How can a small protein cover a surface that is partly oily and partly charged? The helical site on this target, a DUF4351 domain-containing protein from Cyanophyceae, mixes leucines, isoleucines and aromatic rings with arginines and glutamates. A binder must shield the former from water without stranding the latter.

Target sequence: MRLWEQPTEIFLQRPGLLPYAVLSQTSDRAAILGKVAQAIDALPDRQQQSNLAAASGILSGLVLDKQVIQRVLRRELMQESVIYQELREEAREEVRQEERLEEARSLILRQLTRKVGEISATAKLQIEALSLTQLEELGEALLNFTTQADLNGWLERSPK

Starting sequence of the 63-residue minibinder: DPSFFKIYRKLKNKSLEERIEIAADFLVSFQKEYLGEEYYFESDEELKEFLLEELREAVEKIR

In silico complex, binder last:
């Protein structure tokens, strides 16, 4: 079913179709999202409102700017959705894992520089490709490094 | 505390295809929770494949 070819009114007539309305045939998607928000506000069930707001926010995010979405949809309502909370927690966990990995890289690179001097660009790329576990192993091994050759040897022995 | 902004920015940094995949996964969960028997497929994977096709085409045509 070609969403972008369908009349917007089809999607506005049923609550379960509201999130798709922003992808329908229209010349003003922000105005359609406004109508979606009004239809959601008219629904009697809070859990239904929160899930529809979250779905509408996610789908409209594919085609509308964040500033438009924030102006039209209530952020507090979207955040009450259990489904949205799961997506948000997955995104938060990804950010936390990336931060832990960057912190480990930064520490390891500083320690290596003190032990063996300036690290080549090639070695830096190899270190940036390591998992957190591999960086921890390198952190233990580097205590015994004295030359760049020690680092290069360790990197050649580590599986990719 | 702008946690929504951080999460949105992270999703914005993903490729368009990755963002469509995330939206499709959300919609599979949403359809099962909200719509019940009004519209259904034989499996979650069949529904997801349908949504991916619809979303890819819609986003391509709209952008």
């Amino acid at each position: 079913m070609r969403l972008w070819e369908q009349p917007t009114e089809i999607f506005l007539q049923r609550p379960g179709l509201l999130p798709y309305a922003v992808l329908s045939q229209t010349s003003d998607r922000a105005a359609i999202l406004g109508k979606v928000a009004q239809a959601i506000d008219a629904l009697p069930d809070r859990q239904q409102q929160s899930n529809l707001a979250a779905a509408s926010g996610i789908l409209s995010g594919l085609v509308l700017d964040k500033q438009v979405i924030q102006r039209v949809l209530r952020r507090e309502l979207m955040q009450e959705s259990v489904i949205y909370q799961e997506l948000r927690e997955e995104a938060r966990e990804e950010v936390r894992q990336e931060e832990r990995l960057e912190e480990a890289r930064s520490l390891i690179l500083r320690q290596l520089t003190r032990k063996v001097g300036e690290i080549s660009a090639t070695a830096k790329l190899q270190i940036e490709a390591l998992s957190l576990t591999q960086l921890e192993e390198l952190g233990e091994a580097l205590l015994n490094f004295t030359t760049q050759a020690d680092l290069n040897g360790w990197l050649e022995r580590s599986p990719k | 505390d702008p946690s929504f902004f951080k999460i949105y920015r992270k999703l914005k940094n993903k490729s368009l295809e990755e963002r469509i995949e995330i939206a499709a996964d959300f919609l599979v969960s949403f359809q099962k929770e909200y719509l019940g028997e009004e519209y259904y497929f034989e499996s979650d994977e069949e529904l997801k494949e349908f949504l991916l096709e619809e979303l890819r085409e819609a986003v391509e045509k709209i952008r």

All structures and binding outcomes here are computed, and none has been measured. Each design makes swaps in the reference, the best binder so far, which is initially the starting sequence.

## Design 1

Q: Binder P2, in the opening loop, has no steady target contact. How would you characterise the impact of P2M on the bound state?

A: The bound state is predicted to be essentially unaltered. M2 lies against target V95 and R96, but binder I7 leaves target A91, perhaps cancelling the gain. The reference stays.

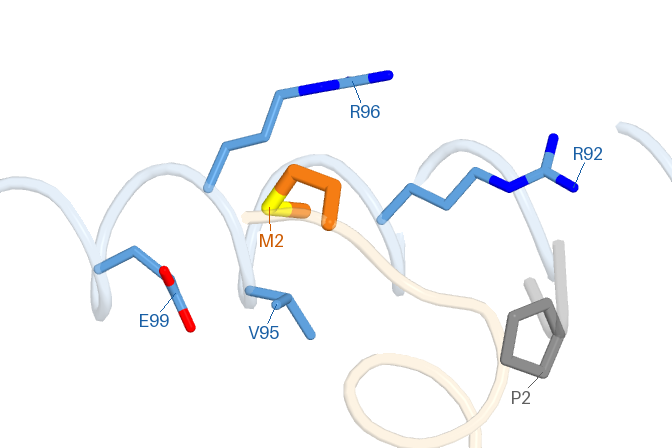
P2M near target R92, V95, R96 and E99, with the old side chain gray, the new one orange and target residues blue. Here and below, any dashes link polar atoms that lie close in one sampled model; the discussion ignores those that don't recur across predictions.

## Design 2

Q: Binder K10, in helix 1, touches target V95 and forms a salt bridge with E98. Binder L55, in helix 3, meets target L59. After K10R and L55N, how well does this binder bind?

A: Far less well, by prediction, and no reliable bound structure emerges. Arginine keeps the charge, so polar asparagine at an oily contact is the likelier culprit, though neither swap is tested alone.

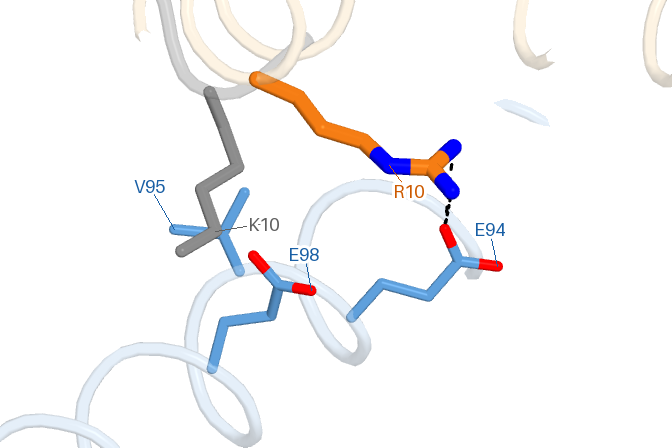
K10R with target E94, V95 and E98.

## Design 3

Q: Binder P2, L11 (helix 1) and L35 (helix 2) all lack steady target contacts. Good or bad for binding: P2M, L11T and L35Y?

A: Good, in the prediction, and all three carry forward. The M2 backbone hydrogen-bonds to target S50, Y35 rests on target G16 and hydrogen-bonds to its backbone, and T11 makes no steady contact. Helix 1 appears to resettle, with binder F4 trading target R75 for G57. P2M alone changed little, so the gain probably needs another of these swaps.

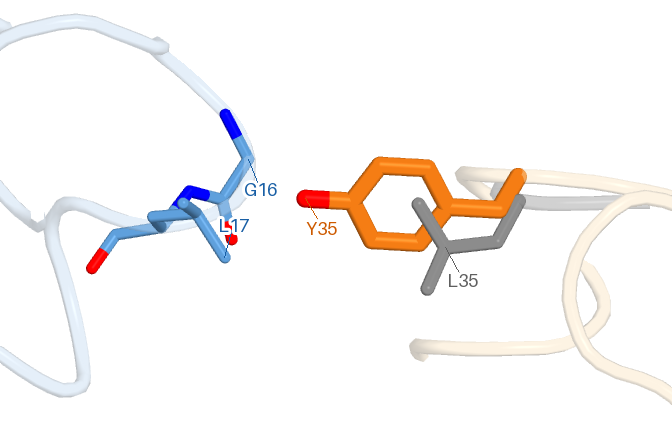
L35Y with target G16 and L17.

## Design 4

Q: Binder S3 touches target E86, F4 nestles among target A53, S56, G57, I69 and L73, and F50 in helix 3 grazes target M1. Following S3T, F4L and F50Y, how does the binder compare with the reference?

A: It is predicted to bind comparably, and the reference stays. T3, L4 and Y50 only brush target A54, G57 and M1, respectively. The contacts do not explain why losing so much packing costs so little.

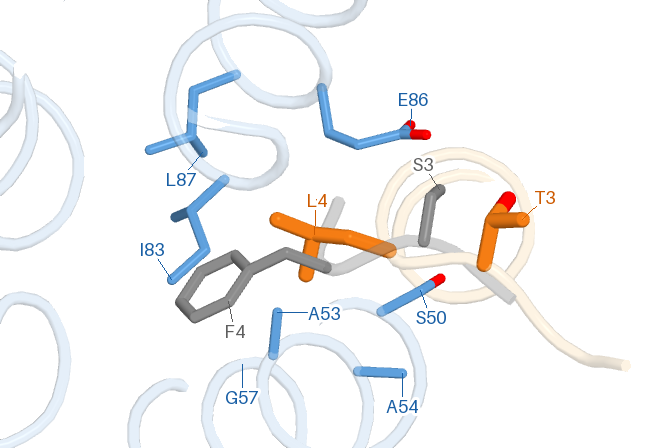
F4L and S3T with target S50, A53, A54, G57, I83, E86 and L87.

## Design 5

Q: Binder A23, in helix 2, lightly touches target I58 and L62. In what direction, if any, would A23L move binding?

A: Downward, as modelled. L23 of the binder reaches target I58, L59 and L62, but binder F30 loses target A55. The larger side chain may prop the helix away from the surface.

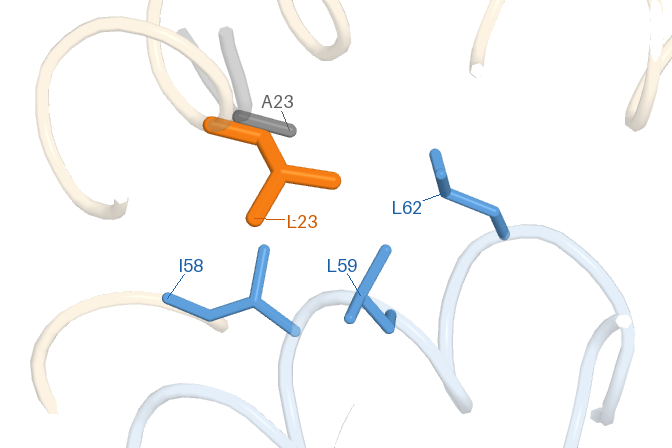
A23L with target I58, L59 and L62.

## Design 6

Q: Binder Y34, in helix 2, rests on target G16 and Q48 and hydrogen-bonds to the latter. What does Y34S do to the bound state?

A: It is predicted to be destabilised. S34 holds no steady contact, the binder shifts, and its F4 and F5 lose some packing. Serine keeps a hydroxyl but is probably too short to bridge the gap.

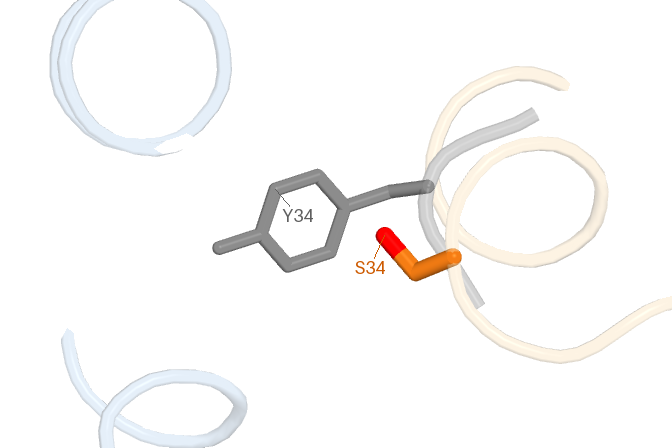
Y34S, with no target residue near enough to draw.

## Design 7

Q: Binder S3 touches target E86. In helix 3, E54 meets target M1, and I62 sits among target W4, L23, R29 and V63. After S3W, E54W and I62L, how well does this binder bind?

A: Far less well is the prediction, with no trustworthy placement on the target. Two bulky rings may crowd the interface, or leucine may fit the isoleucine's niche poorly. These effects cannot be separated.

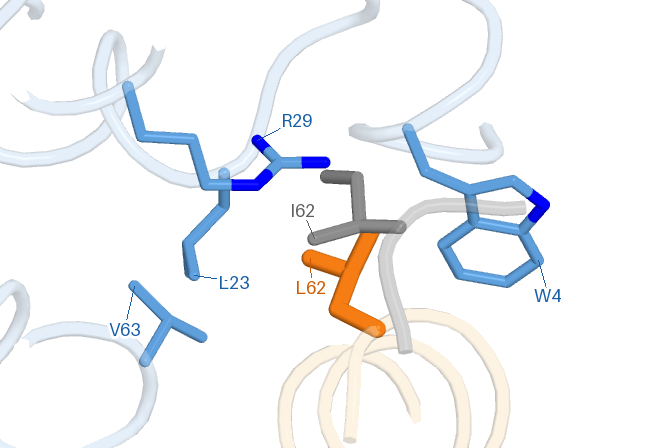
I62L with target W4, L23, R29 and V63.

## Design 8

Q: Binder Q31, in helix 2, hydrogen-bonds to target Y20. Good or bad for binding: Q31L?

A: Very bad, by prediction. L31 only skims that tyrosine, and binder Y35 loses its hydrogen bond to target G16. Leucine has no polar group to offer the tyrosine's hydroxyl, which likely explains the drop.

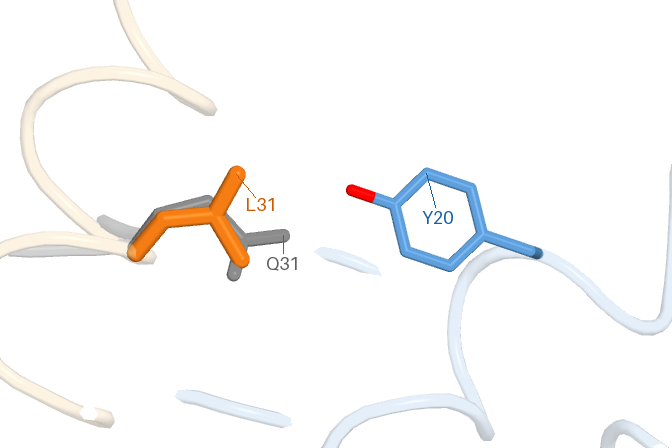
Q31L with target Y20.

## Design 9

Q: In helix 2, binder L16 grazes target L62, and A23 grazes target I58 and L62. Following L16Y and A23P, how does the binder compare with the reference?

A: It is predicted to bind far worse, and no dependable complex is found. Proline lacks the backbone NH that a helix needs and may kink helix 2, although the larger tyrosine could also contribute.

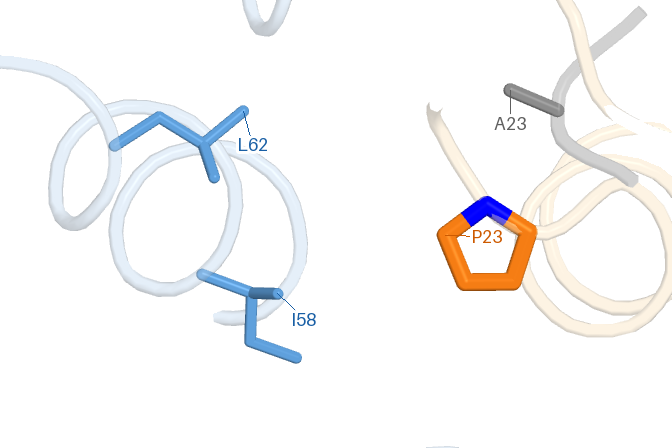
A23P with target I58 and L62.

## Design 10

Q: Binder E57, in helix 3, lies against target W4. Which way, if any, would E57W move binding?

A: Downward, in the computed result. W57 keeps target W4 and adds R2, so lost contact is not the explanation. Glutamate may simply suit an edge near a positive charge better than a large oily ring does.

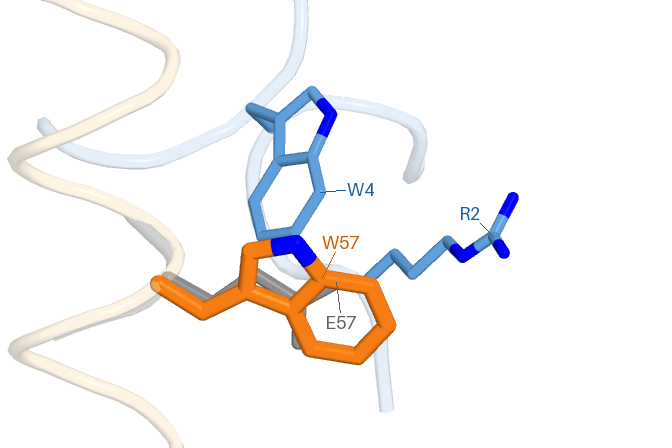
E57W with target R2 and W4.

## Design 11

Q: Binder L16 brushes target L62, and Q31 hydrogen-bonds to target Y20. How would you characterise the impact of L16I and Q31E on the bound state?

A: It is predicted to be stabilised, and both swaps enter the reference. I16 still brushes target L62, while E31 keeps the bond to Y20. Binder F4 gains target I83, and Y34 replaces Y35 in bonding to the target G16 backbone. A carboxylate is a strong hydrogen-bond acceptor, which fits the decline with Q31L, but I16 may share the credit.

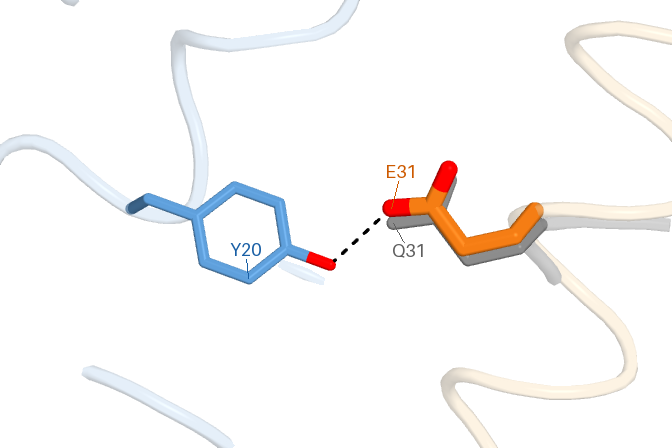
Q31E with target Y20.

## Design 12

Q: In helix 3, binder A58 and K61 touch target W4, and I62 contacts target W4, L23, R29 and V63. After A58Q, K61I and I62R, how well does this binder bind?

A: Much less well, as modelled. Q58 adds packing and a hydrogen bond at target L23, but I61 loses contact and binder E54 leaves target M1. R62 gives up the oily neighbours and sits beside target R29. Repulsion between these arginines is a plausible cause, though it is not isolated.

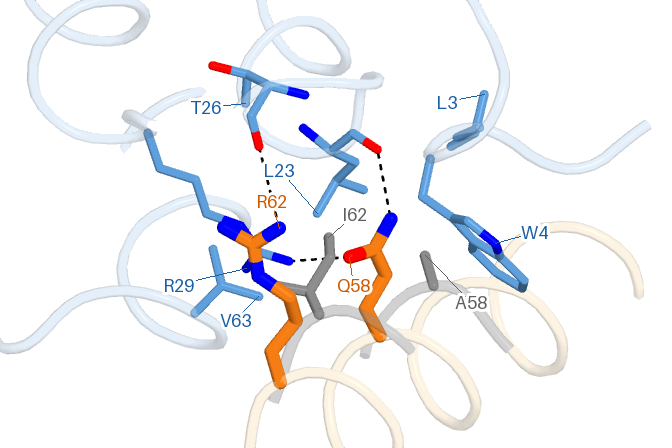
I62R and A58Q with target L3, W4, L23, T26, R29 and V63.

## Design 13

Q: Binder F26, in helix 2, covers target A54, A55 and I58. Good or bad for binding: F26Y?

A: The prediction is good, and this becomes the reference. Y26 keeps target A54 and I58 and trades A55 for N51, a polar neighbour that may suit its hydroxyl. Binder M2 also settles onto target Q49, A53 and V82, so part of the gain may be indirect.

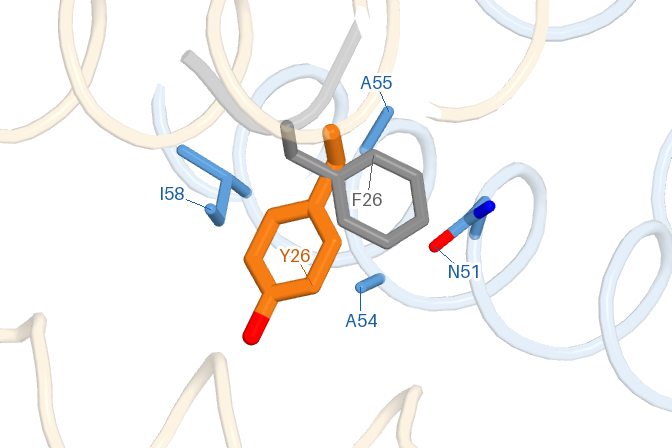
F26Y with target N51, A54, A55 and I58.

## Design 14

Q: Binder D1 forms a salt bridge with target R46, and its backbone hydrogen-bonds to target S50. Following D1E, how does the binder compare with the reference?

A: It is expected to bind worse. E1 makes no steady contact, and binder M2 leaves target Q49, A53 and V82. The charge is unchanged, so the extra carbon probably spoils the geometry.

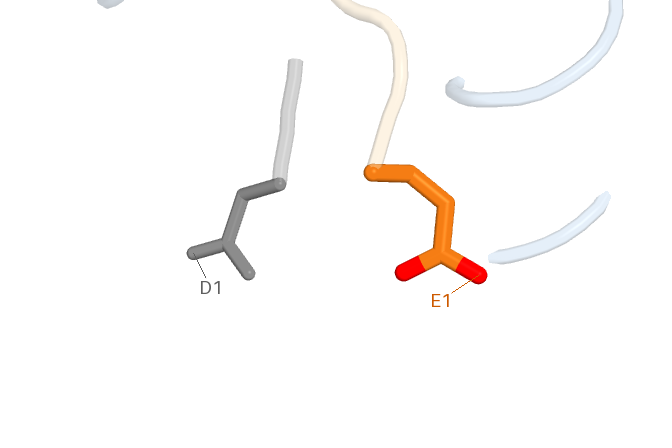
D1E, with no target residue near enough to draw.

## Design 15

Q: Binder F5, in helix 1, packs against target I69, L73, E86 and L87. In what direction, if any, would F5Y move binding?

A: Sharply downward, by prediction. Y5 keeps target L87 and meets E90 but loses I69, L73 and its backbone bond to E86. Binder M2 loses the same three partners. Unlike position 26, this oily recess seems a poor home for a hydroxyl.

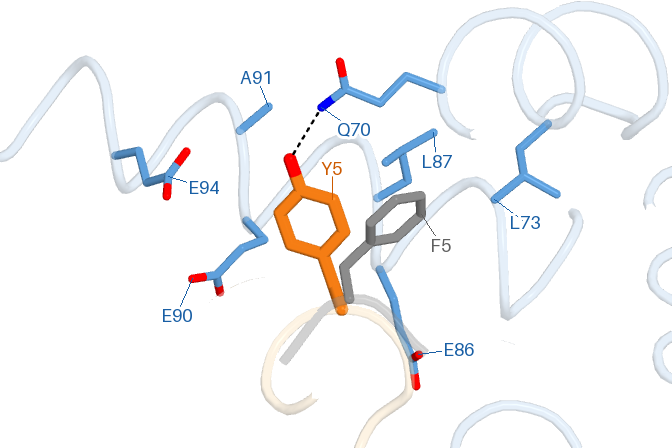
F5Y with target Q70, L73, E86, L87, E90, A91 and E94.

## Design 16

Q: Binder S3 now hydrogen-bonds to target S50 and touches A54. What does S3T do to the bound state?

A: It is predicted to be strongly destabilised. T3 lies against target E86 instead, and binder M2 again loses those partners. The added methyl may disturb a loop arrangement absent in design 4, where S3T was tolerated alongside other swaps.

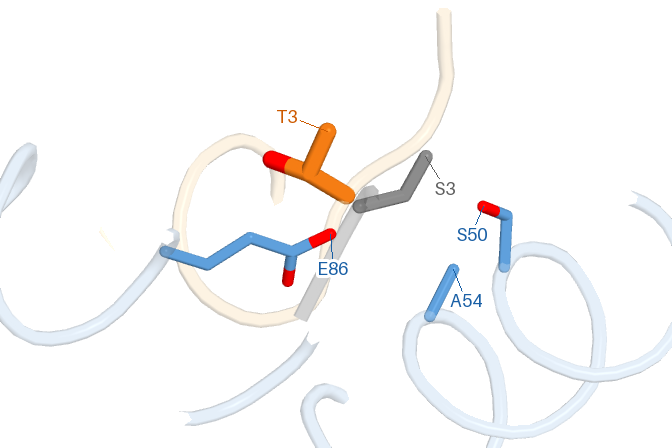
S3T with target S50, A54 and E86.

## Design 17

Q: Binder F4 sits among target L33, A53, S56, G57, I69, L73 and I83, while L47 in helix 3 has no steady target contact. After F4L and L47A, how well does this binder bind?

A: Far less well, as computed. L4 keeps packing only with target G57 and L73, A47 stays out of contact, and binder M2 slips again. Leucine may underfill the pocket, but design 4 tolerated it in an earlier setting, and L47A could weaken the binder's own fold.

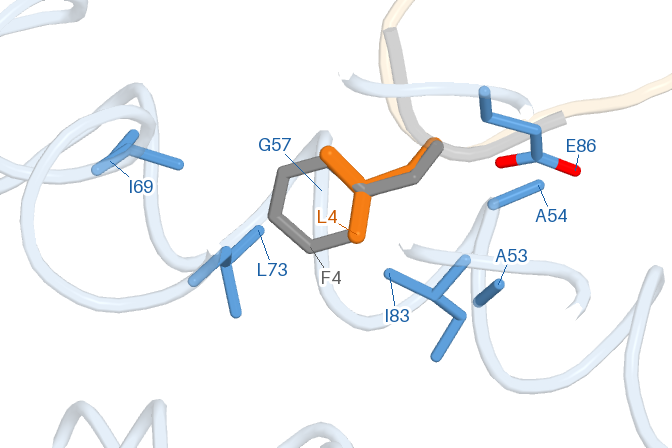
F4L with target A53, A54, G57, I69, L73, I83 and E86.

## What the target wants

The best binder is design 13, carrying P2M, L11T, L16I, F26Y, Q31E and L35Y. It is predicted to bind far better than the start, with a confidently modelled interface.

Final sequence: DMSFFKIYRKTKNKSIEERIEIAADYLVSFEKEYYGEEYYFESDEELKEFLLEELREAVEKIR

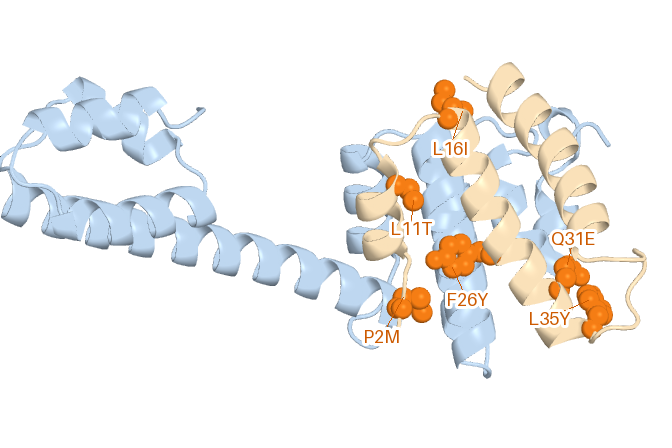
The whole final complex, with the target pale blue, the binder pale orange and side chains that differ from the start as orange spheres.

At the binder's N-terminus, the predictions favor a precise fit: D1 paired with target R46, M2 against target A53 and V82, a small S3 bonding to target S50, and phenylalanines at 4 and 5 against target I69 and L73.

Along helix 2, they favor a small A23 beside target I58, Y26 near target N51, and tyrosine over serine at 34. Position 31 does best with a hydrogen-bonding side chain, although the E31 bond to target Y20 is not seen in the final model. In helix 3, they favor keeping E57 by target W4 and the nonpolar L55 and I62 against target L59 and V63, though the last two are changed only in combinations.

The predictions argue against extra bulk at 23 or 57, a hydroxyl at 5 and, less certainly, proline within helix 2 or positive charge beside target R29. Added contacts do not ensure better predicted binding, and even conservative swaps can unseat the N-terminal loop.